The target was a Marinobacter protein containing an antitoxin Xre/MbcA/ParS-like toxin-binding domain. Its binding site combined helices bearing hydrophobic and basic side chains with loops offering prolines, acidic residues and exposed backbone. The binder was an antibody Fv.

Target sequence: MDSDQKAKELFEDALKNLFDGDEQLISRWLETPVPALAGESPQTLMGTPTGCEVLERYIKKLKYGDYS

Starting binder: VH: QVQLQESGPGLVKPSQTLSLTCSFSGFSVPTDEPDWGWIRQPSGKGLEWLAYISYIGNKDYNPSLKSRLTISKDTSKNQVSLKITSVTAADTAVYFCARHDYRGLDYWGQGTLVTVSS VL: DIQMTQSTSSLSASVGDRVTITCRASQRIVKFLAWYQQKPGKAVKLLIYYASTLASGVPSRFSGSGSGTDYTLTISSLQQEDFATYFCQQNLLLPPTFGQGTKLEIK

Modelled complex:
Amino acid sequence: MDSDQKAKELFEDALKNLFDGDEQLISRWLETPVPALAGESPQTLMGTPTGCEVLERYIKKLKYGDYS
Amino acid sequence: QVQLQESGPGLVKPSQTLSLTCSFSGFSVPTDEPDWGWIRQPSGKGLEWLAYISYIGNKDYNPSLKSRLTISKDTSKNQVSLKITSVTAADTAVYFCARHDYRGLDYWGQGTLVTVSS
Amino acid sequence: DIQMTQSTSSLSASVGDRVTITCRASQRIVKFLAWYQQKPGKAVKLLIYYASTLASGVPSRFSGSGSGTDYTLTISSLQQEDFATYFCQQNLLLPPTFGQGTKLEIK
Repeated sequence: MDSDQKAKELFEDALKNLFDGDEQLISRWLETPVPALAGESPQTLMGTPTGCEVLERYIKKLKYGDYS
Repeated sequence: QVQLQESGPGLVKPSQTLSLTCSFSGFSVPTDEPDWGWIRQPSGKGLEWLAYISYIGNKDYNPSLKSRLTISKDTSKNQVSLKITSVTAADTAVYFCARHDYRGLDYWGQGTLVTVSS
Repeated sequence: DIQMTQSTSSLSASVGDRVTITCRASQRIVKFLAWYQQKPGKAVKLLIYYASTLASGVPSRFSGSGSGTDYTLTISSLQQEDFATYFCQQNLLLPPTFGQGTKLEIK
């Protein structure tokens, strides 16, 4: 399993955890432009390991806030 | 400090175009390029999100109003603008600009009243 | 569109009271919910984001909770400056929508 595939799979597992396995809601959210992500959809960002890292940081900021 | 100030015409006649400007300060330009949104509140009613523009120029609109809305940004002037075409009395409201952040709308202006009347 | 419902439009309370304001989404929003405070003549203030995280500079007497479709804002000991209108907002899907507001008044 290359690093790109591993990063995508880890983020997909995090999404299932965050959304309590609600596949329909995950699908709708992935297509939604998100202002905090410069108006990109999560689905577009998931296309690369770098985009997956951006999404992971976004979710961490939501859950834990900025570390201040 | 982050400061936002809305500027608008006050009074607009029906069928005309309503133009609003938000001026902002307290950001480091160009390295601190925030995202912006517009929200309105008709008298005695709730808040309605209108539009968003990102620091790279991506835009999104409330679908119910999309055909009448245009959001734009002038980074050289630190301004964000909103236009609403073909206004009616239903567009009478206080209009707010706000900074969009991962947290939500974390800084708001004080709002500017726009009345649509003949 | 996701509808956000605040079942109480007005609530009377006294300084020192514990106050709870509720908000219900028409579908699950997975804690993508913010609370705002609005006073006449003042800029709207973000209080809570991601259902329970306190925004910077907001007093610790404010707290948020909830999951799924049901969310609450709690003020543990009401102060004079807390009399205002409170709005919830979902920001999971476009358009981000607000509740109708709950006005907190002096009893």

Every structure and outcome below reflects a computed view of the interface, not a laboratory measurement. Binder residues carry H: for the heavy chain or L: for the light chain, target residues have no prefix, and numbering is sequential along each chain. Each step made a substitution in the template, the best design up to that point.

## Step 1: H:Y102K

The binder with H:Y102K was predicted to underperform the template. In CDR-H3, the tyrosine had rested against Y58 and K61 and hydrogen-bonded to the D66 backbone. The lysine variant could not be placed reliably, but a flexible, positive side chain plausibly made a poor neighbour for K61. Tyrosine stayed.

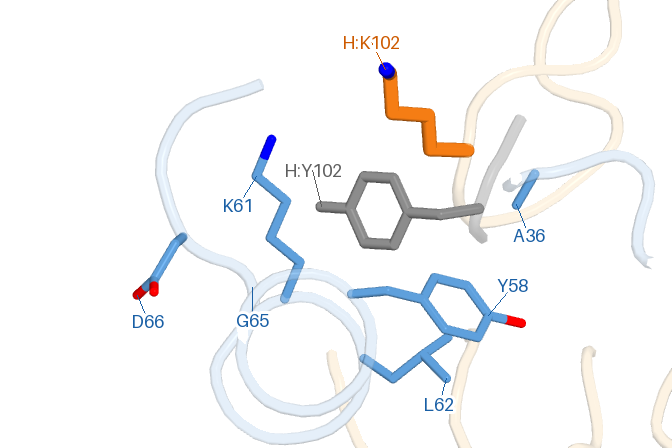
H:Y102K near Y58, K61 and D66, with the old side chain gray, the new one orange and target residues blue. Only one of the repeated predictions is pictured each time, with dashes for its possible hydrogen bonds; the description keeps to bonds found in a majority of the models.

## Step 2: L:V30F

When L:V30F went into CDR-L1, predicted affinity held. Valine had touched L18 and F19, whereas phenylalanine reached F19, D20 and L25. Nearby residues gained hydrophobic contacts, but the losses included the L:Q27 hydrogen bond to R28 and the L:R28 salt bridge to D22. These changes apparently cancelled, and the template kept valine.

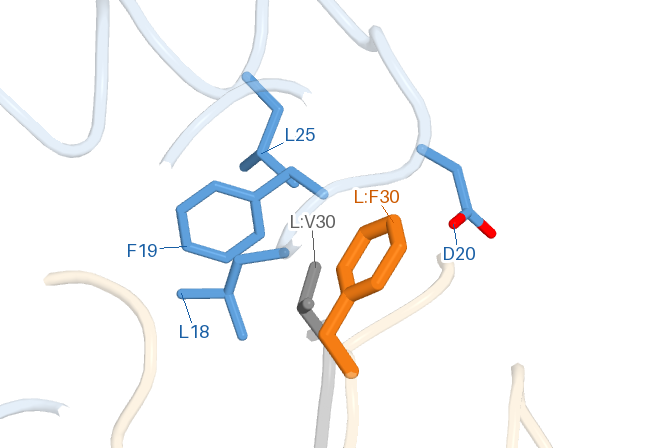
L:V30F beside target residues L18, F19, D20 and L25.

## Step 3: L:R28W

Placed in the template, L:R28W shifted modelled binding unfavorably. This CDR-L1 arginine had formed salt bridges with D20 and D22. Tryptophan gave no dependable structure, so a poor fit of its bulky ring at this acidic edge was only a possible explanation. It was not retained.

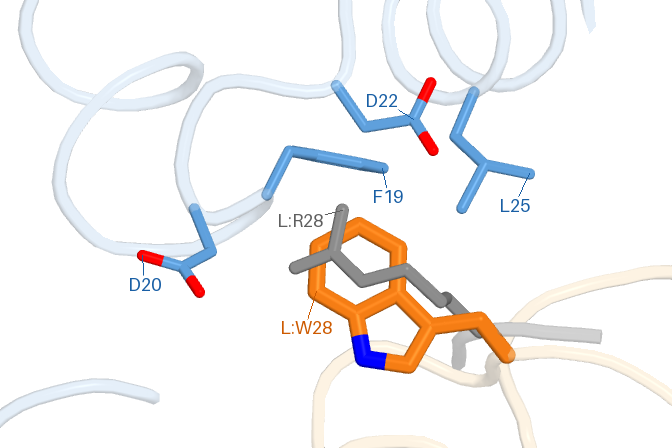
L:R28W with target residues F19, D20, D22 and L25.

## Step 4: H:Y102W

The binder carrying H:Y102W fell short of the template in predicted binding and was set aside. Its geometry was too uncertain to show what became of the tyrosine's contacts with Y58, K61 and D66. Aromatic character alone seemed insufficient, perhaps because the fused rings were too large.

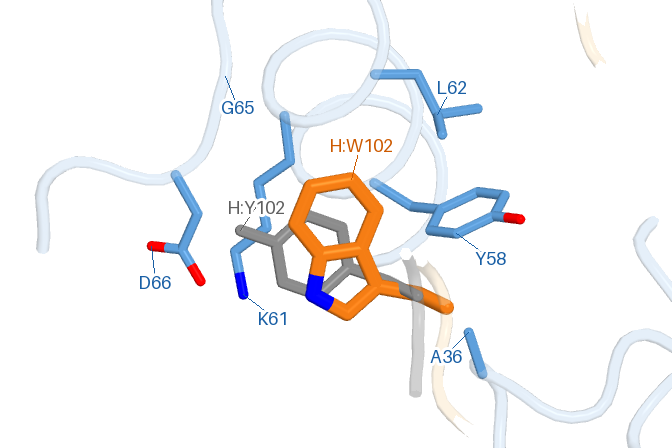
H:Y102W among target residues Y58, K61, L62 and D66.

## Step 5: L:Q27Y

With L:Q27Y in CDR-L1, predicted affinity rose. Glutamine had hydrogen-bonded to R28; tyrosine instead bonded to D22 and lay against L25. Pairing a polar hydroxyl with a hydrophobic ring probably suited this mixed surface, outweighing the lost contacts of L:F32 with Y58 and L:L93 with T32. This variant became the template.

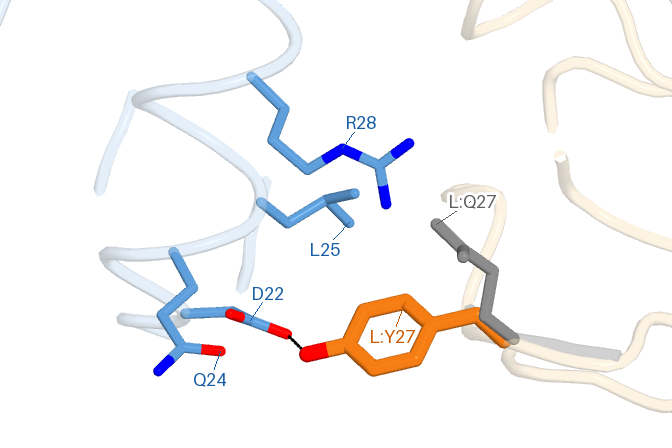
L:Q27Y alongside target residues D22, Q24, L25 and R28.

## Step 6: L:P96Y

Added to the template, L:P96Y shifted computed binding favorably. The CDR-L3 proline had made no consistent target contact, while tyrosine reached P35. Aromatic rings often pack well against proline, which may explain the gain. H:D35 also acquired a hydrogen bond to the A38 backbone, and L:L93 regained T32. The substitution was carried forward.

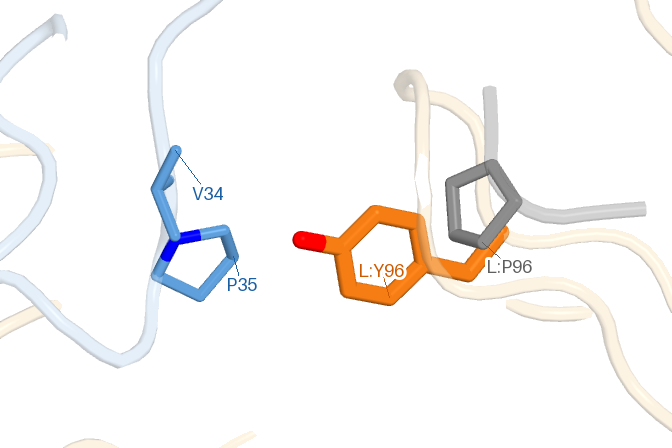
L:P96Y next to target residues V34 and P35.

## Step 7: L:Y50I

The binder with L:Y50I was predicted to underperform the template by a wide margin. The CDR-L2 tyrosine had covered L18, L62 and K63. No trustworthy arrangement emerged for isoleucine, though a shorter, branched side chain might not span that surface. The template was unchanged.

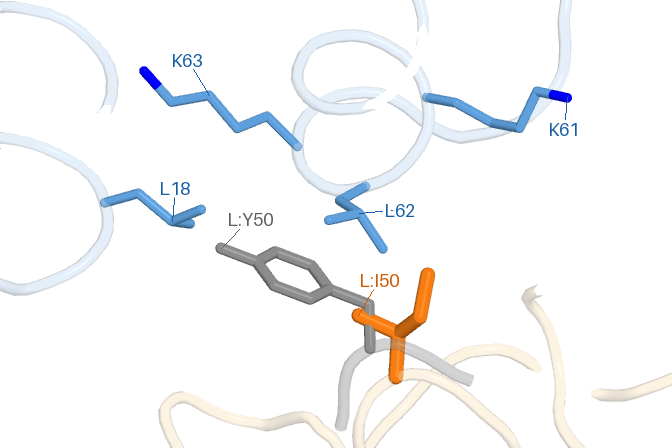
L:Y50I near target residues L18, K61, L62 and K63.

## Step 8: H:D101Y

When H:D101Y entered CDR-H3, predicted affinity fell sharply. Aspartate had only grazed A36, and tyrosine merely brushed A36 and K61. Elsewhere, H:D32 gained a salt bridge to K61, but H:D35 lost its bond to A38, H:Y52 left G39, and H:Y102 left L62. The damage therefore looked indirect, possibly through altered loop shape. Aspartate was kept.

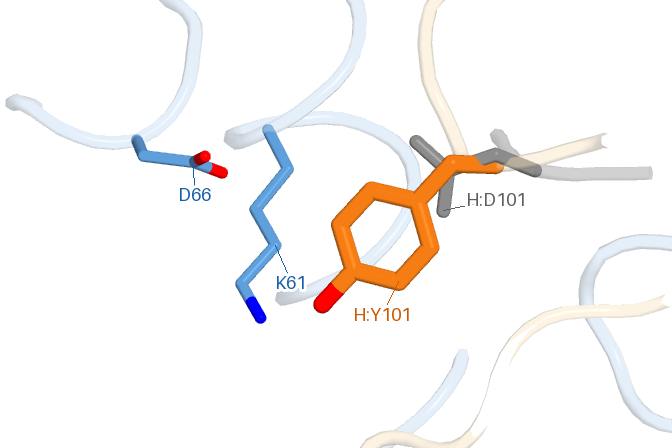
H:D101Y with target residues K61 and D66.

## Step 9: L:T53N

Introduced into CDR-L2, L:T53N moved modelled binding in a favorable direction. Threonine had lacked a stable contact, whereas asparagine hydrogen-bonded to the L62 backbone. Its amide extends farther than threonine's hydroxyl, which probably let it reach the end of this target helix. The substitution joined the template.

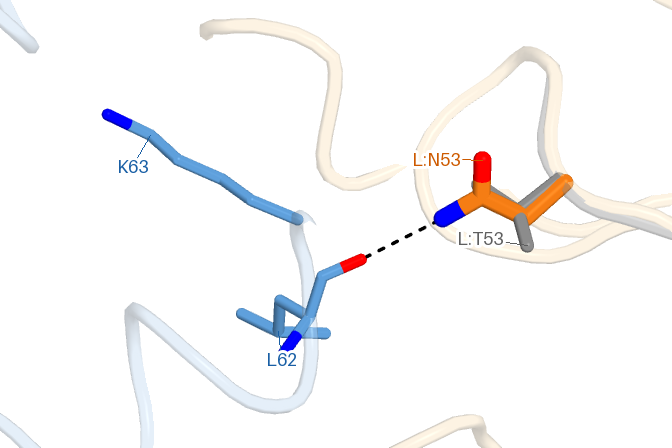
L:T53N beside target residues L62 and K63.

## Step 10: L:L94V

The binder bearing L:L94V trailed far behind the template in predicted affinity. In CDR-L3, leucine had lain across T32, P33 and P35; valine scarcely reached T32. Contacts of H:Y102 with L62, L:F32 with Y58 and L:L93 with T32 also disappeared. Valine was hydrophobic but apparently too short, so leucine remained.

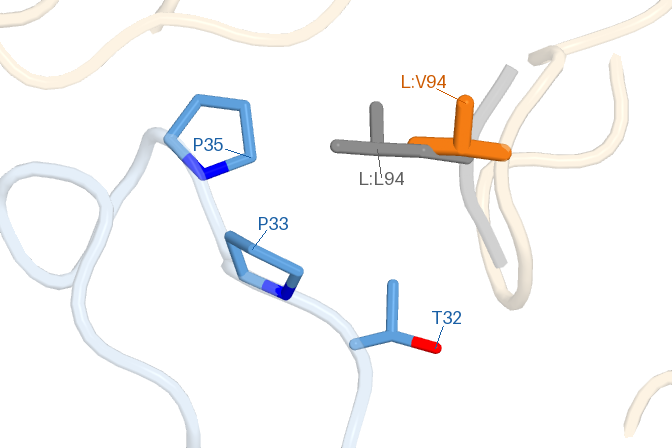
L:L94V facing target residues T32, P33 and P35.

## Step 11: L:Y49R

With L:Y49R in the framework, computed affinity dropped steeply. Tyrosine had skimmed K61, L62 and G65, while arginine only grazed D66. L:N53 lost its backbone hydrogen bond, and L:F32 and H:N58 lost their packing against Y58 and G39, respectively. The tyrosine may have supported the surrounding loops, and it was retained.

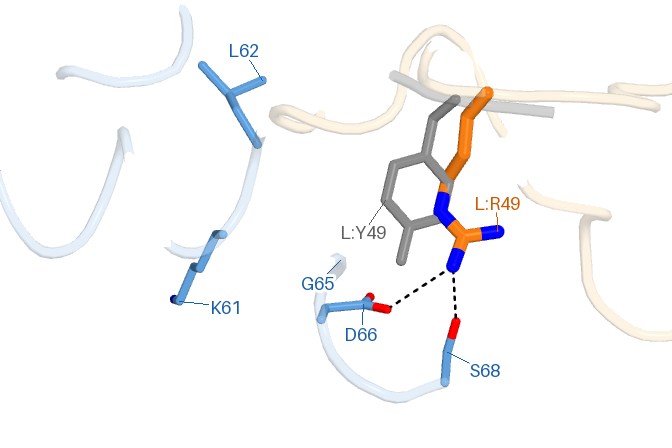
L:Y49R near target residues K61, L62, G65 and D66.

## Step 12: H:N58L

Placed in CDR-H2, H:N58L shifted predicted binding unfavorably. Leucine preserved the contact with G39 but could not reproduce asparagine's hydrogen bond to the A38 backbone. Because the side chains are similar in size, the missing amide was the likely cause. Asparagine stayed.

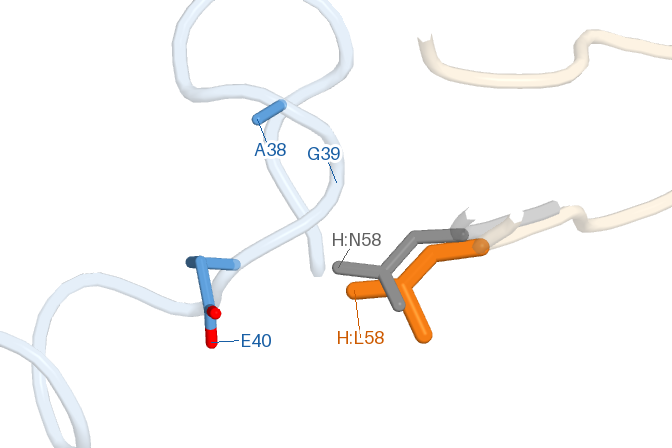
H:N58L alongside target residues A38, G39 and E40.

## Step 13: H:Y102Q

The binder with H:Y102Q was predicted to bind far less well than the template and was dropped. Tyrosine had by now settled against Y58, K61 and L62. Glutamine kept Y58 and K61 but exchanged L62 for A36. A narrow, polar side chain probably could not replace the ring's broad hydrophobic face.

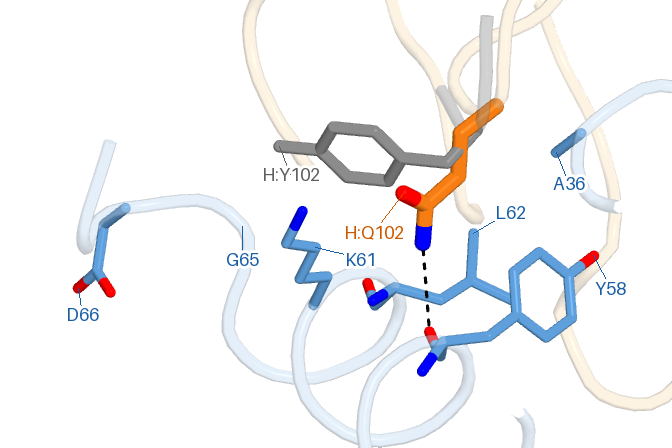
H:Y102Q among target residues A36, Y58, K61 and L62.

## Step 14: L:R28S

When L:R28S was introduced, expected affinity held. Serine gave up the D22 salt bridge and most of the contact with L25. L:V30 lost L18, while L:N53 gained a hydrogen bond to the K63 backbone. The salt bridge thus seemed dispensable in this template, suggesting that tryptophan's earlier penalty involved more than lost charge. The template kept arginine.

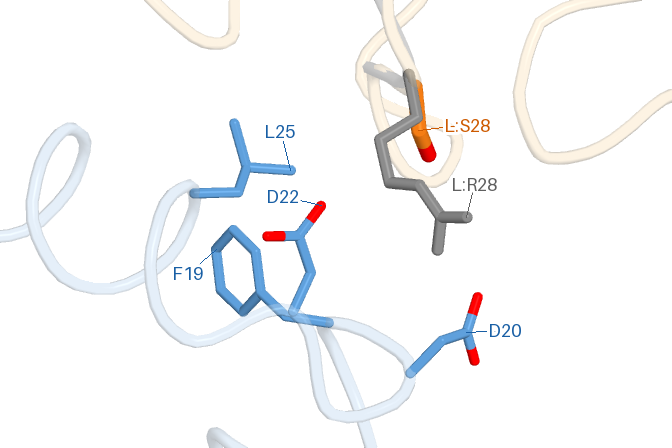
L:R28S with target residues F19, D20, D22 and L25.

## Step 15: H:Y102F

Put into the template, H:Y102F left modelled binding about where it was. Phenylalanine preserved the packing against Y58, K61 and L62 and also touched D66. Taken with lysine, tryptophan and glutamine, this suggested that the position needed a six-membered aromatic ring, with the hydroxyl optional. Tyrosine remained in place.

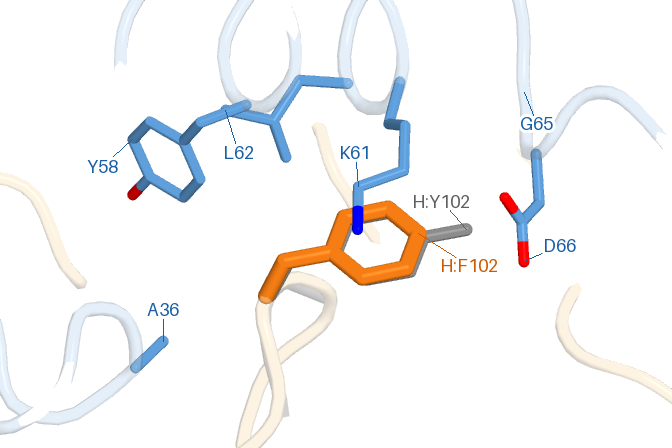
H:Y102F beside target residues Y58, K61, L62 and D66.

## Step 16: L:Y49V

The binder with L:Y49V fell far below the template in predicted binding and was not kept. Valine lost the tyrosine's light contacts with K61, L62 and G65. H:Y102 also lost L62, although L:N53 gained a bond to the K63 backbone. Since both arginine and valine were costly here, the ring probably contributed more through structural support than through direct contact.

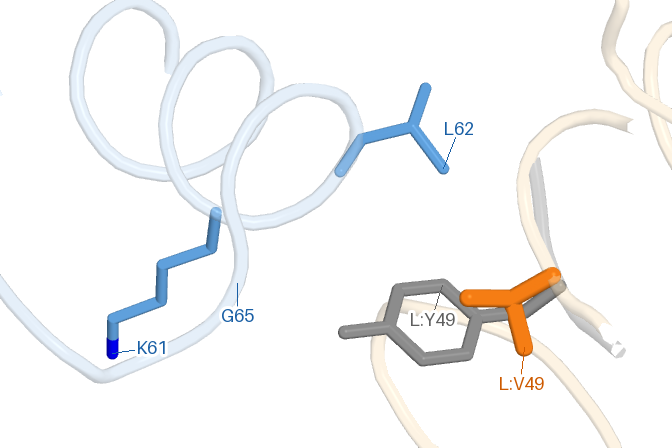
L:Y49V near target residues K61, L62 and G65.

## The final design and the target's preferences

The best design in the series carried L:Q27Y, L:T53N and L:P96Y, and was predicted to bind far better than the start, with a confidently modelled interface.

Final binder: VH: QVQLQESGPGLVKPSQTLSLTCSFSGFSVPTDEPDWGWIRQPSGKGLEWLAYISYIGNKDYNPSLKSRLTISKDTSKNQVSLKITSVTAADTAVYFCARHDYRGLDYWGQGTLVTVSS VL: DIQMTQSTSSLSASVGDRVTITCRASYRIVKFLAWYQQKPGKAVKLLIYYASNLASGVPSRFSGSGSGTDYTLTISSLQQEDFATYFCQQNLLLPYTFGQGTKLEIK

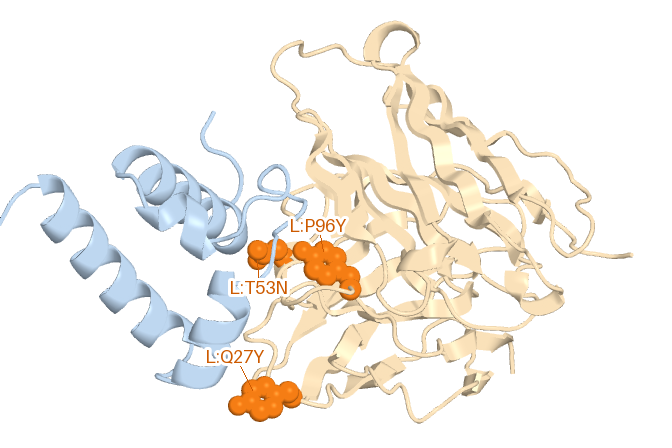
The whole final complex, with the target pale blue, the binder pale orange and the side chains differing from the start as orange spheres.

Against the helix bearing Y58 to K63, the predictions favored aromatic rings: tyrosine or phenylalanine at H:102, and tyrosines at L:49 and L:50. Along the T32 to P35 loop, they favored the reach of leucine at L:94 and tyrosine at L:96. L:F32, L:L92, L:L93 and H:Y52 supplied further packing, though they were never varied.

Polar groups were favored where they met a hydrogen-bond partner: asparagines at H:58 and L:53 for the backbone of A38 and L62, and tyrosine at L:27 for D22. L:28 tolerated serine and L:30 tolerated phenylalanine. The predictions argued against tryptophan at L:28 or H:102, shortening L:L94, removing the H:N58 amide, and giving up the rings at H:102, L:49 or L:50. They also favored keeping aspartate over tyrosine at H:101, despite how little it touched the target.